The target was beta-L-arabinobiosidase (HypBA2) from Bifidobacterium longum subsp. longum: TNVDSASKSTTNVAKDADVTGTTYAEKDTNYPAKNAVDGKTVMESFWGTKGSENKTDTLNIKFKDGKQKIDDIRLYFYQSSSSQTISGYAEPANYKLEYQKDDGTWAPIADQVRTPNYAGANYNRIQFTPVETTTIRVTFTPQAGMAVGVKEIEAYNT

The starting antibody Fv had heavy (H:) and light (L:) chains, each numbered sequentially: VH: QVQLVQSGAEVKKPGASVKVSCKAFGYTFTGHYLHWVRQAPGQGLEWVGWINPNSGDTNYAQKFQGRVTMTRDTSISTAYMELSRLRSDDTAVYYCARVRWGYDAFDIWGQGTMVTVSS VL: DIQMTQSPSSVSASVGDRVTIACRASQSISSYLNWYQQRPGKAPQLLIYAASSLQSGVPSRFSGSGSGTDFTLTINSLQPEDFATYYCQQSYYTPYTFGGGTKLEIK

Modelled complex:
């Protein structure tokens, strides 16, 4: 792909990212963390937390092309319907976005504008003051009795 | 100017209920969670819960579950906290506070409402 | 629930001194730690958010540091108006919890 010529708005730098460090690696082969970065937002290809006993779970995204300037994250949740074989998933009650600083410590992404403001059932766009980083992570608090399914996370420089 | 303005002080007997209002000015009321925090005289701060003014969803600290109800009226940009079955240890200043997005800091506080519970 | 331990509970200092207040979380809260100042008879006011970010309008003599479980609020060159009680608060996971407070008395 031609990253340099595409301008800021067209390159998803999270695609095919290293997801090592994700806090729950579901042993069911259908919903591994890599599904959140495989570029598929319209299929039931998602990272699932069903079976996790953690109060929160964190998806870790290390960009494959190293340090990137980003200002725009898009987050797509899977939501079960009552008639689906893939049951028990809903958007999280809350999600927290962080980036890794050069010294290896983590900081919250500041000045976020979320559309929608609360976790939307499917598509969420988060715009913010640009950061330069190799790695982002997102920590999800599930709704009571539900698991979190992340169909995709995308990151852009817009 | 962004601000939160609360209803006036209340004196109640044990067993009664109190309803405190919090009116928002200068920002989009439904765009921020509103939290309630209380402070007993001479004591520290204690989180009571939050309301999402857009959906009406709430989350309460366990010690208040079953006694507190948080509501809102979006047409007048006002949130309410009702605490029932009052007892003397509910005597406190009750604050509403707006949450700053992304890190959930309380960036705007109401002036506080003193609730005194005495026989 | 995440417990927040704040120390010292009180401190007396002179104008111009450097004062350091510590806050420890019972588990990692990343950088979701906020600091408030409360003057007598007033509502708390946000000083520092996200461990180290200075709220608009707060004098630069205030600073915050830390990550994980150990956090510090520092006031450089203490002024008479800094007489207040200071609280830390974690915003990582509900219920959001506060430290017990540090009362700063100016000599």
């Amino acid at each position: 792909t031609n990253v340099d010529s595409a301008s800021k708005s067209t390159t998803n730098v999270a695609k095919d990212a290293d997801v090592t460090g994700t806090t729950y690696a579901e042993k069911d082969t259908n919903y591994p963390a890599k599904n959140a970065v495989d570029g598929k937002t319209v299929m039931e290809s998602f990272w699932g937390t069903k079976g996790s006993e953690n109060k929160t779970d964190t998806l870790n995204i290390k960009f494959k092309d190293g340090k990137q300037k980003i200002d725009d994250i898009r987050l797509y949740f899977y939501q079960s319907s009552s008639s689906q074989t893939i049951s028990g998933y809903a958007e999280p009650a809350n999600y927290k976005l962080e980036y890794q600083k050069d010294d290896g410590t983590w900081a919250p992404i500041a000045d976020q504008v979320r559309t929608p403001n609360y976790a939307g059932a499917n598509y969420n766009r988060i715009q913010f003051t640009p950061v330069e980083t190799t790695t982002i992570r997102v920590t999800f608090t599930p709704q009571a009795g539900m698991a979190v399914g992340v169909k995709e996370i995308e990151a852009y420089n817009t | 100017q962004v601000q939160l303005v609360q209803s006036g002080a209340e004196v109640k007997k044990p067993g009664a209920s109190v309803k405190v209002s919090c009116k928002a000015f200068g920002y989009t009321f439904t765009g921020h969670y509103l939290h309630w925090v209380r402070q007993a005289p001479g004591q520290g701060l204690e989180w009571v819960g939050w309301i999402n003014p857009n959906s009406g969803d709430t989350n309460y600290a366990q010690k208040f579950q079953g006694r507190v109800t948080m509501t809102r009226d979006t047409s007048i940009s006002t949130a309410y906290m009702e605490l029932s079955r009052l007892r003397s240890d509910d005597t406190a200043v009750y604050y509403c506070a707006r949450v700053r997005w992304g890190y959930d800091a309380f960036d705007i506080w109401g002036q506080g409402t003193m609730v005194t519970v005495s026989s | 629930d995440i417990q927040m331990t704040q120390s010292p509970s009180s401190v007396s200092a002179s104008v111009g001194d450097r004062v350091t207040i510590a806050c420890r979380a019972s588990q990692s809260i990343s950088s979701y730690l906020n600091w408030y100042q409360q003057r007598p008879g007033k509502a708390p006011q946000l000083l520092i958010y996200a461990a180290s970010s200075l709220q608009s309008g707060v004098p630069s003599r205030f600073s915050g540091s830390g990550s994980g479980t150990d956090f510090t609020l520092t006031i450089n060159s203490l002024q008479p108006e800094d007489f207040a009680t200071y609280y830390c608060q974690q915003s990582y996971y509900t219920p959001y919890t506060f430290g017990g407070g540090t009362k700063l008395e100016i000599k």

All structures and binding effects described here were predicted by computation, and none was measured in a laboratory.

The first mutant combined L:Y93W and L:Y96W in CDR-L3, and the predicted effect was neutral. The starting antibody could not be placed reliably on the target, and enlarging these two rings left its placement just as uncertain. Neither swap was kept.

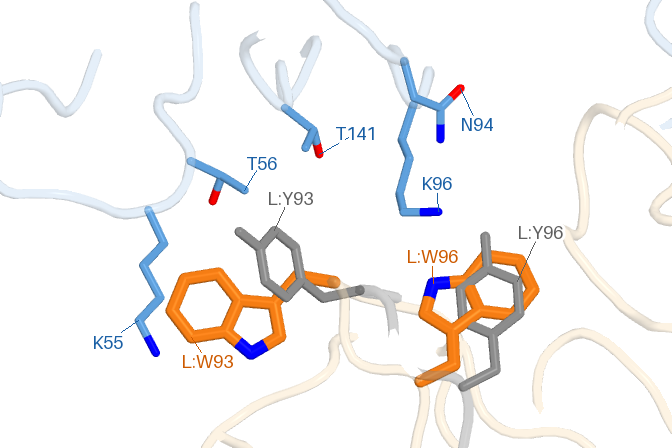
L:Y93W and L:Y96W are shown with target Lys55, Asn94 and Lys96, with old side chains gray, new ones orange and target residues blue. The close-ups each come from a single predicted structure, whose polar contacts are dashed; the text goes by what most predictions agree on, which may be fewer bonds.

The swap H:W101E in CDR-H3 was predicted to be very helpful. The antibody now adopted a well-defined pose, with H:Glu101 resting against target Asn117. A smaller, polar side chain may have suited this loop better than a bulky indole, although no salt bridge pointed to a need for the charge. This mutant became the working design.

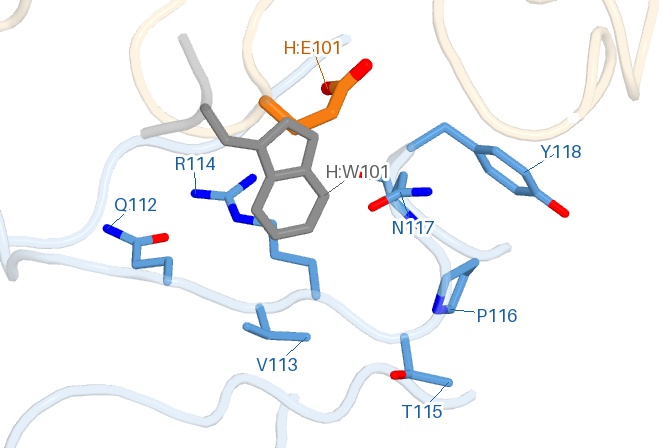
H:W101E is shown beside the target stretch from Gln112 to Tyr118.

Combining the reversal H:E101W with L:S30N and L:Y96W had a strongly negative predicted effect. H:Glu101 had contacted target Asn117, while L:Ser30 and L:Tyr96 had hydrogen-bonded to target Glu98 and Asn94, respectively. Afterward, no dependable pose remained. The restored H:Trp101 was a plausible cause, but its effect could not be separated from the others, and all three swaps were dropped.

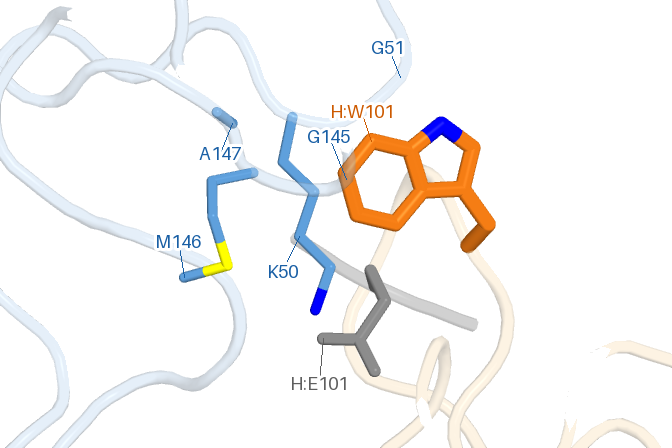
H:E101W is shown with target Lys50 and Met146, the old binder overlaid on the new pose.

L:Y92W in CDR-L3 was predicted to be helpful. The tyrosine had only grazed Lys96 and Thr139 on the target's strands. The tryptophan lay against Thr139, and its backbone formed a hydrogen bond to Lys96. The broader ring probably covered this surface more fully and may have settled the main chain into bonding position. The swap joined H:Glu101 in the working design.

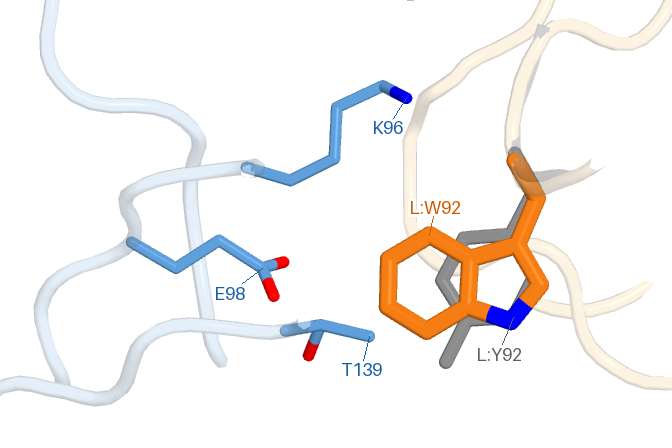
L:Y92W appears with target Lys96, Glu98 and Thr139.

For H:G31N, H:W50Q and L:A50Y together, the predicted effect was strongly negative. Some contacts grew: the H:Asn31 backbone bonded to target Asn117, and L:Tyr50 bonded to target Glu98 while leaning on Pro108. However, H:Gln50 scarcely reached target Ala93, where the tryptophan had packed. H:Tyr103 and L:Ser31 also lost contact with target Pro108, and H:Tyr103 lost its hydrogen bond to the backbone of target Asp111. The gains apparently did not repay these losses, and the mutant was discarded.

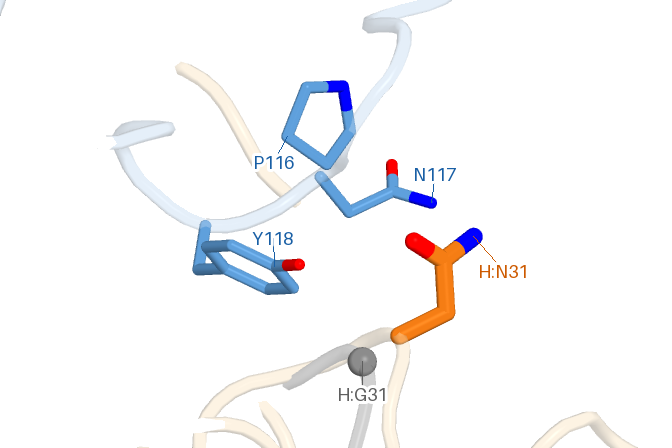
H:G31N is drawn beside target Pro116, Asn117 and Tyr118.

A mutant carrying H:E101Y, L:W92Y and L:Y96W was predicted to be very harmful. It replaced residues that packed against target Asn117 and Thr139, enlarged a ring near target Asn94 and Lys96, and left the antibody without a reliable placement. No single swap could be blamed, and the working design stood.

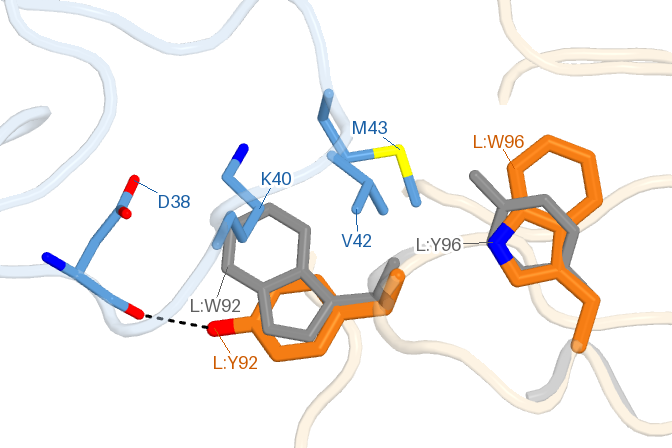
L:W92Y and L:Y96W are shown with target Asp38, Lys40, Val42 and Met43, the old binder overlaid on the new pose.

Together, H:H32Y, H:N52H and L:S53R were predicted to be harmless but of no real benefit. H:His52 sat more closely against target Tyr118 than the asparagine had, whereas H:Tyr32 loosened the contact with target Asn117, and L:Arg53 merely brushed target Ala110 and Asp111. A salt bridge formed between L:Asp1 and target Lys55 as another broke between H:Asp104 and target Lys96. These changes seemed to cancel, and none was retained.

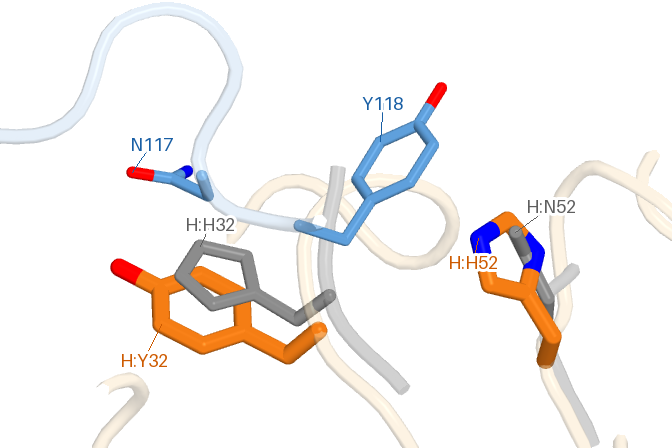
H:H32Y and H:N52H appear with target Asn117 and Tyr118.

Tested alone, H:H32Y in CDR-H1 had essentially no predicted effect. Tyrosine preserved the histidine's packing against target Asn117 and added a hydrogen bond to it. Among other shifts, however, neighboring H:Tyr33 lost its bond to the backbone of target Ala93. Either polar ring appeared acceptable, and the histidine stayed.

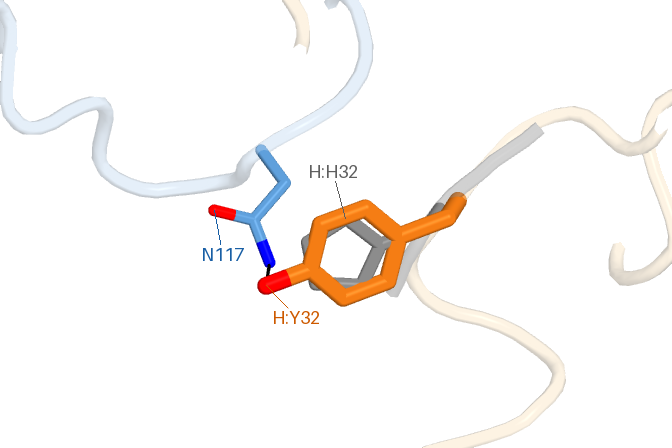
H:H32Y is shown next to target Asn117.

The predicted effect of L:T94Y in CDR-L3 was slightly positive. Threonine had bonded through its backbone to target Lys55. Tyrosine instead hydrogen-bonded to target Asn94 and rested on Thr141, suggesting that a longer side chain offering both a ring and a hydroxyl suited these polar strands. L:Trp92 also gained packing against target Lys96, although H:Asp104 lost its salt bridge to that lysine, perhaps limiting the benefit. The swap was carried forward.

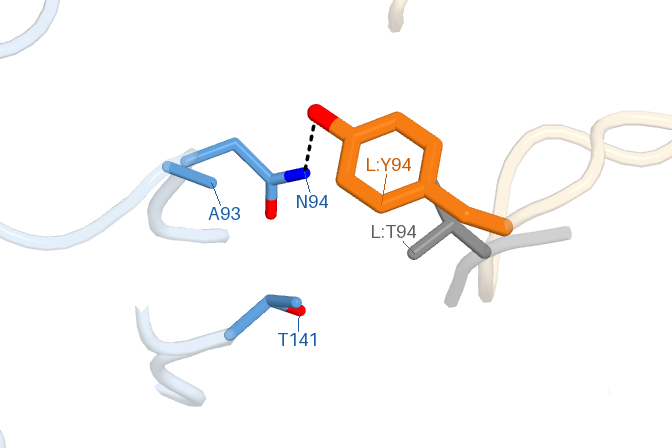
L:T94Y is drawn with target Ala93, Asn94 and Thr141.

Pairing H:H32Y with H:R100W was predicted to be harmless, with no clear gain. H:Tyr32 still lay against target Asn117 but lacked the hydrogen bond that histidine made in the current working design. H:Trp100 traded the arginine's glancing contact with target Asp111 for an equally faint one with Gln112. New contacts with target Tyr118 may have offset losses at Ala93 and Ala119. The pair was not adopted.

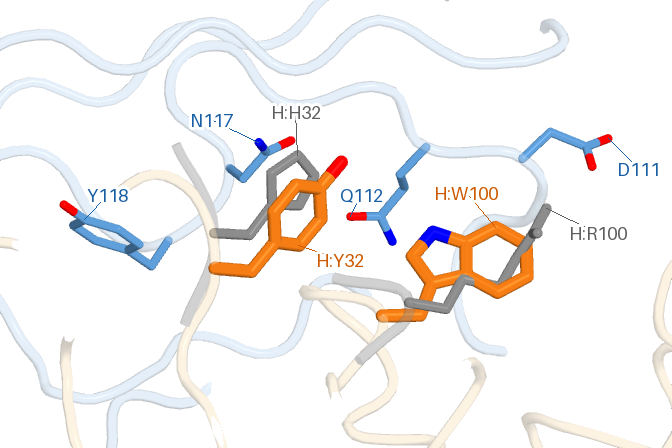
H:H32Y and H:R100W appear with target Asp111, Gln112, Asn117 and Tyr118.

The combination of H:E101W, L:Q27E and L:S53R was predicted to be harmful. Locally it looked attractive: H:Trp101 reached target Tyr118 as well as Asn117, and L:Arg53 formed a salt bridge with target Asp111 where serine had made no lasting contact. L:Glu27, like the glutamine, stayed off the interface. Yet H:His32 lost both its bond and its packing with target Asn117, possibly because the indole disturbed that shared site. The swaps were rejected as a group.

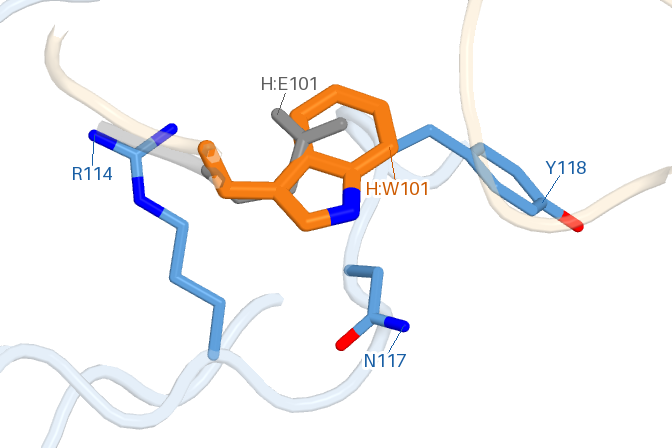
H:E101W is shown with target Arg114, Asn117 and Tyr118.

H:T30W in CDR-H1 had a large negative predicted effect. Both side chains only skimmed target Tyr118, so the direct contacts did not explain the result. Elsewhere, CDR-H3 gained contacts, including a salt bridge from H:Arg100 to target Asp111, while H:His32 let go of target Asn117 and H:Tyr33 lost its bond to target Ala93. The added bulk may have shifted CDR-H1, and threonine was retained.

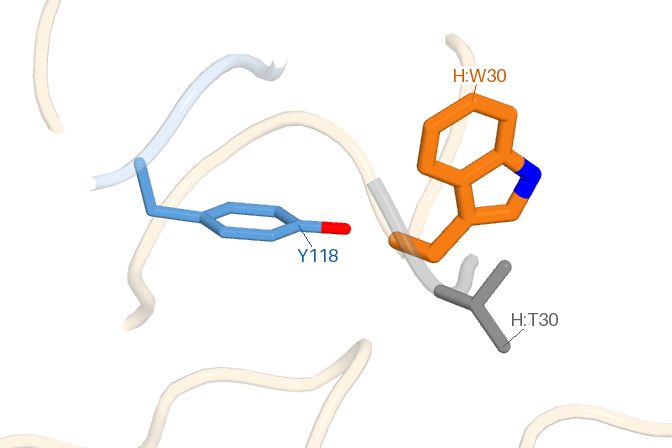
H:T30W is drawn beside target Tyr118.

H:E101H was predicted to be slightly helpful. Histidine maintained the glutamate's packing against target Asn117 and extended it to Tyr118, although H:Asn52 lost its own packing there and H:Tyr33 lost a bond to the backbone of target Ala119. Tryptophan had reached the same two residues, so the advantage of histidine may have been a compact, polar ring that left room for H:His32. The swap entered the working design.

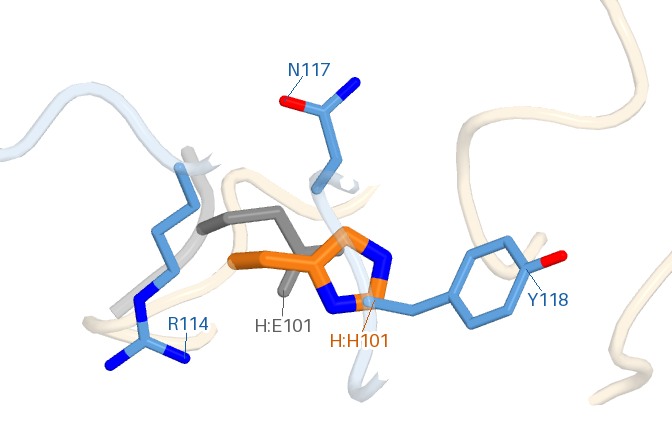
H:E101H appears with target Arg114, Asn117 and Tyr118.

At the adjacent position, H:G102L was predicted to be very harmful. Glycine had made light contact with target Tyr95, Lys96, Gln112 and Arg114, and with leucine the antibody no longer had a well-defined pose. The site probably lacked room for a branched side chain, or the loop needed the backbone freedom of glycine. The swap was discarded.

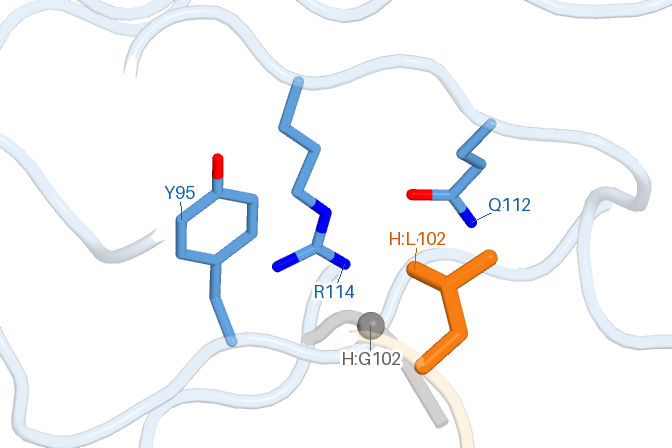
H:G102L is shown with target Tyr95, Gln112 and Arg114.

The best design overall carried H:W101H, L:Y92W and L:T94Y, and was predicted to bind far better than the starting antibody: VH: QVQLVQSGAEVKKPGASVKVSCKAFGYTFTGHYLHWVRQAPGQGLEWVGWINPNSGDTNYAQKFQGRVTMTRDTSISTAYMELSRLRSDDTAVYYCARVRHGYDAFDIWGQGTMVTVSS VL: DIQMTQSPSSVSASVGDRVTIACRASQSISSYLNWYQQRPGKAPQLLIYAASSLQSGVPSRFSGSGSGTDFTLTINSLQPEDFATYYCQQSWYYPYTFGGGTKLEIK

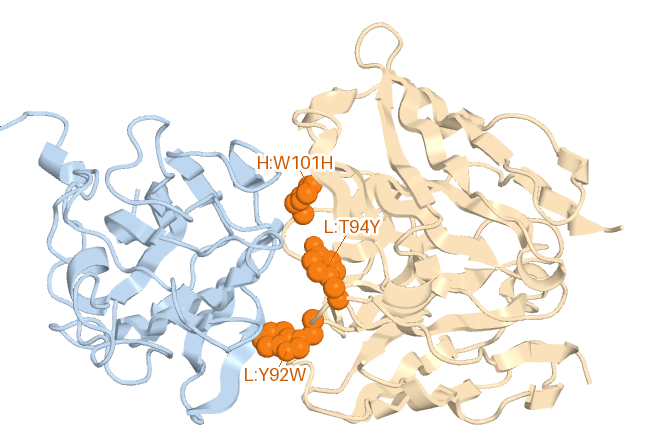
The final complex shows the target in pale blue and the binder in pale orange, with side chains that differ from the start as orange spheres.

Taken together, the predictions favored a binder that engaged both the target's Asn117–Tyr118 loop and its strands around Lys96. At the loop, they favored a moderately sized polar residue at H:101, with histidine slightly ahead of glutamate, supported by histidine or tyrosine at H:32. On the strands, they favored tryptophan at L:92 against target Lys96 and Thr139 and, more modestly, tyrosine at L:94 against target Asn94 and Thr141. Unchanged aromatics carried much of the remaining interface: H:Tyr33 and H:Trp50 at target Ala93, H:Tyr103 along the backbone of target Ile109, Asp111 and Gln112, and L:Tyr32 over target Lys96, Glu98 and Pro108.

The predictions also favored keeping H:Gly102 and avoiding tryptophan at H:30 and H:101. L:Y96W appeared only in mutants without a reliable pose, but it was never tested alone. New hydrogen bonds and salt bridges did not by themselves improve predicted binding, particularly when H:His32 or H:Tyr103 lost contacts in exchange.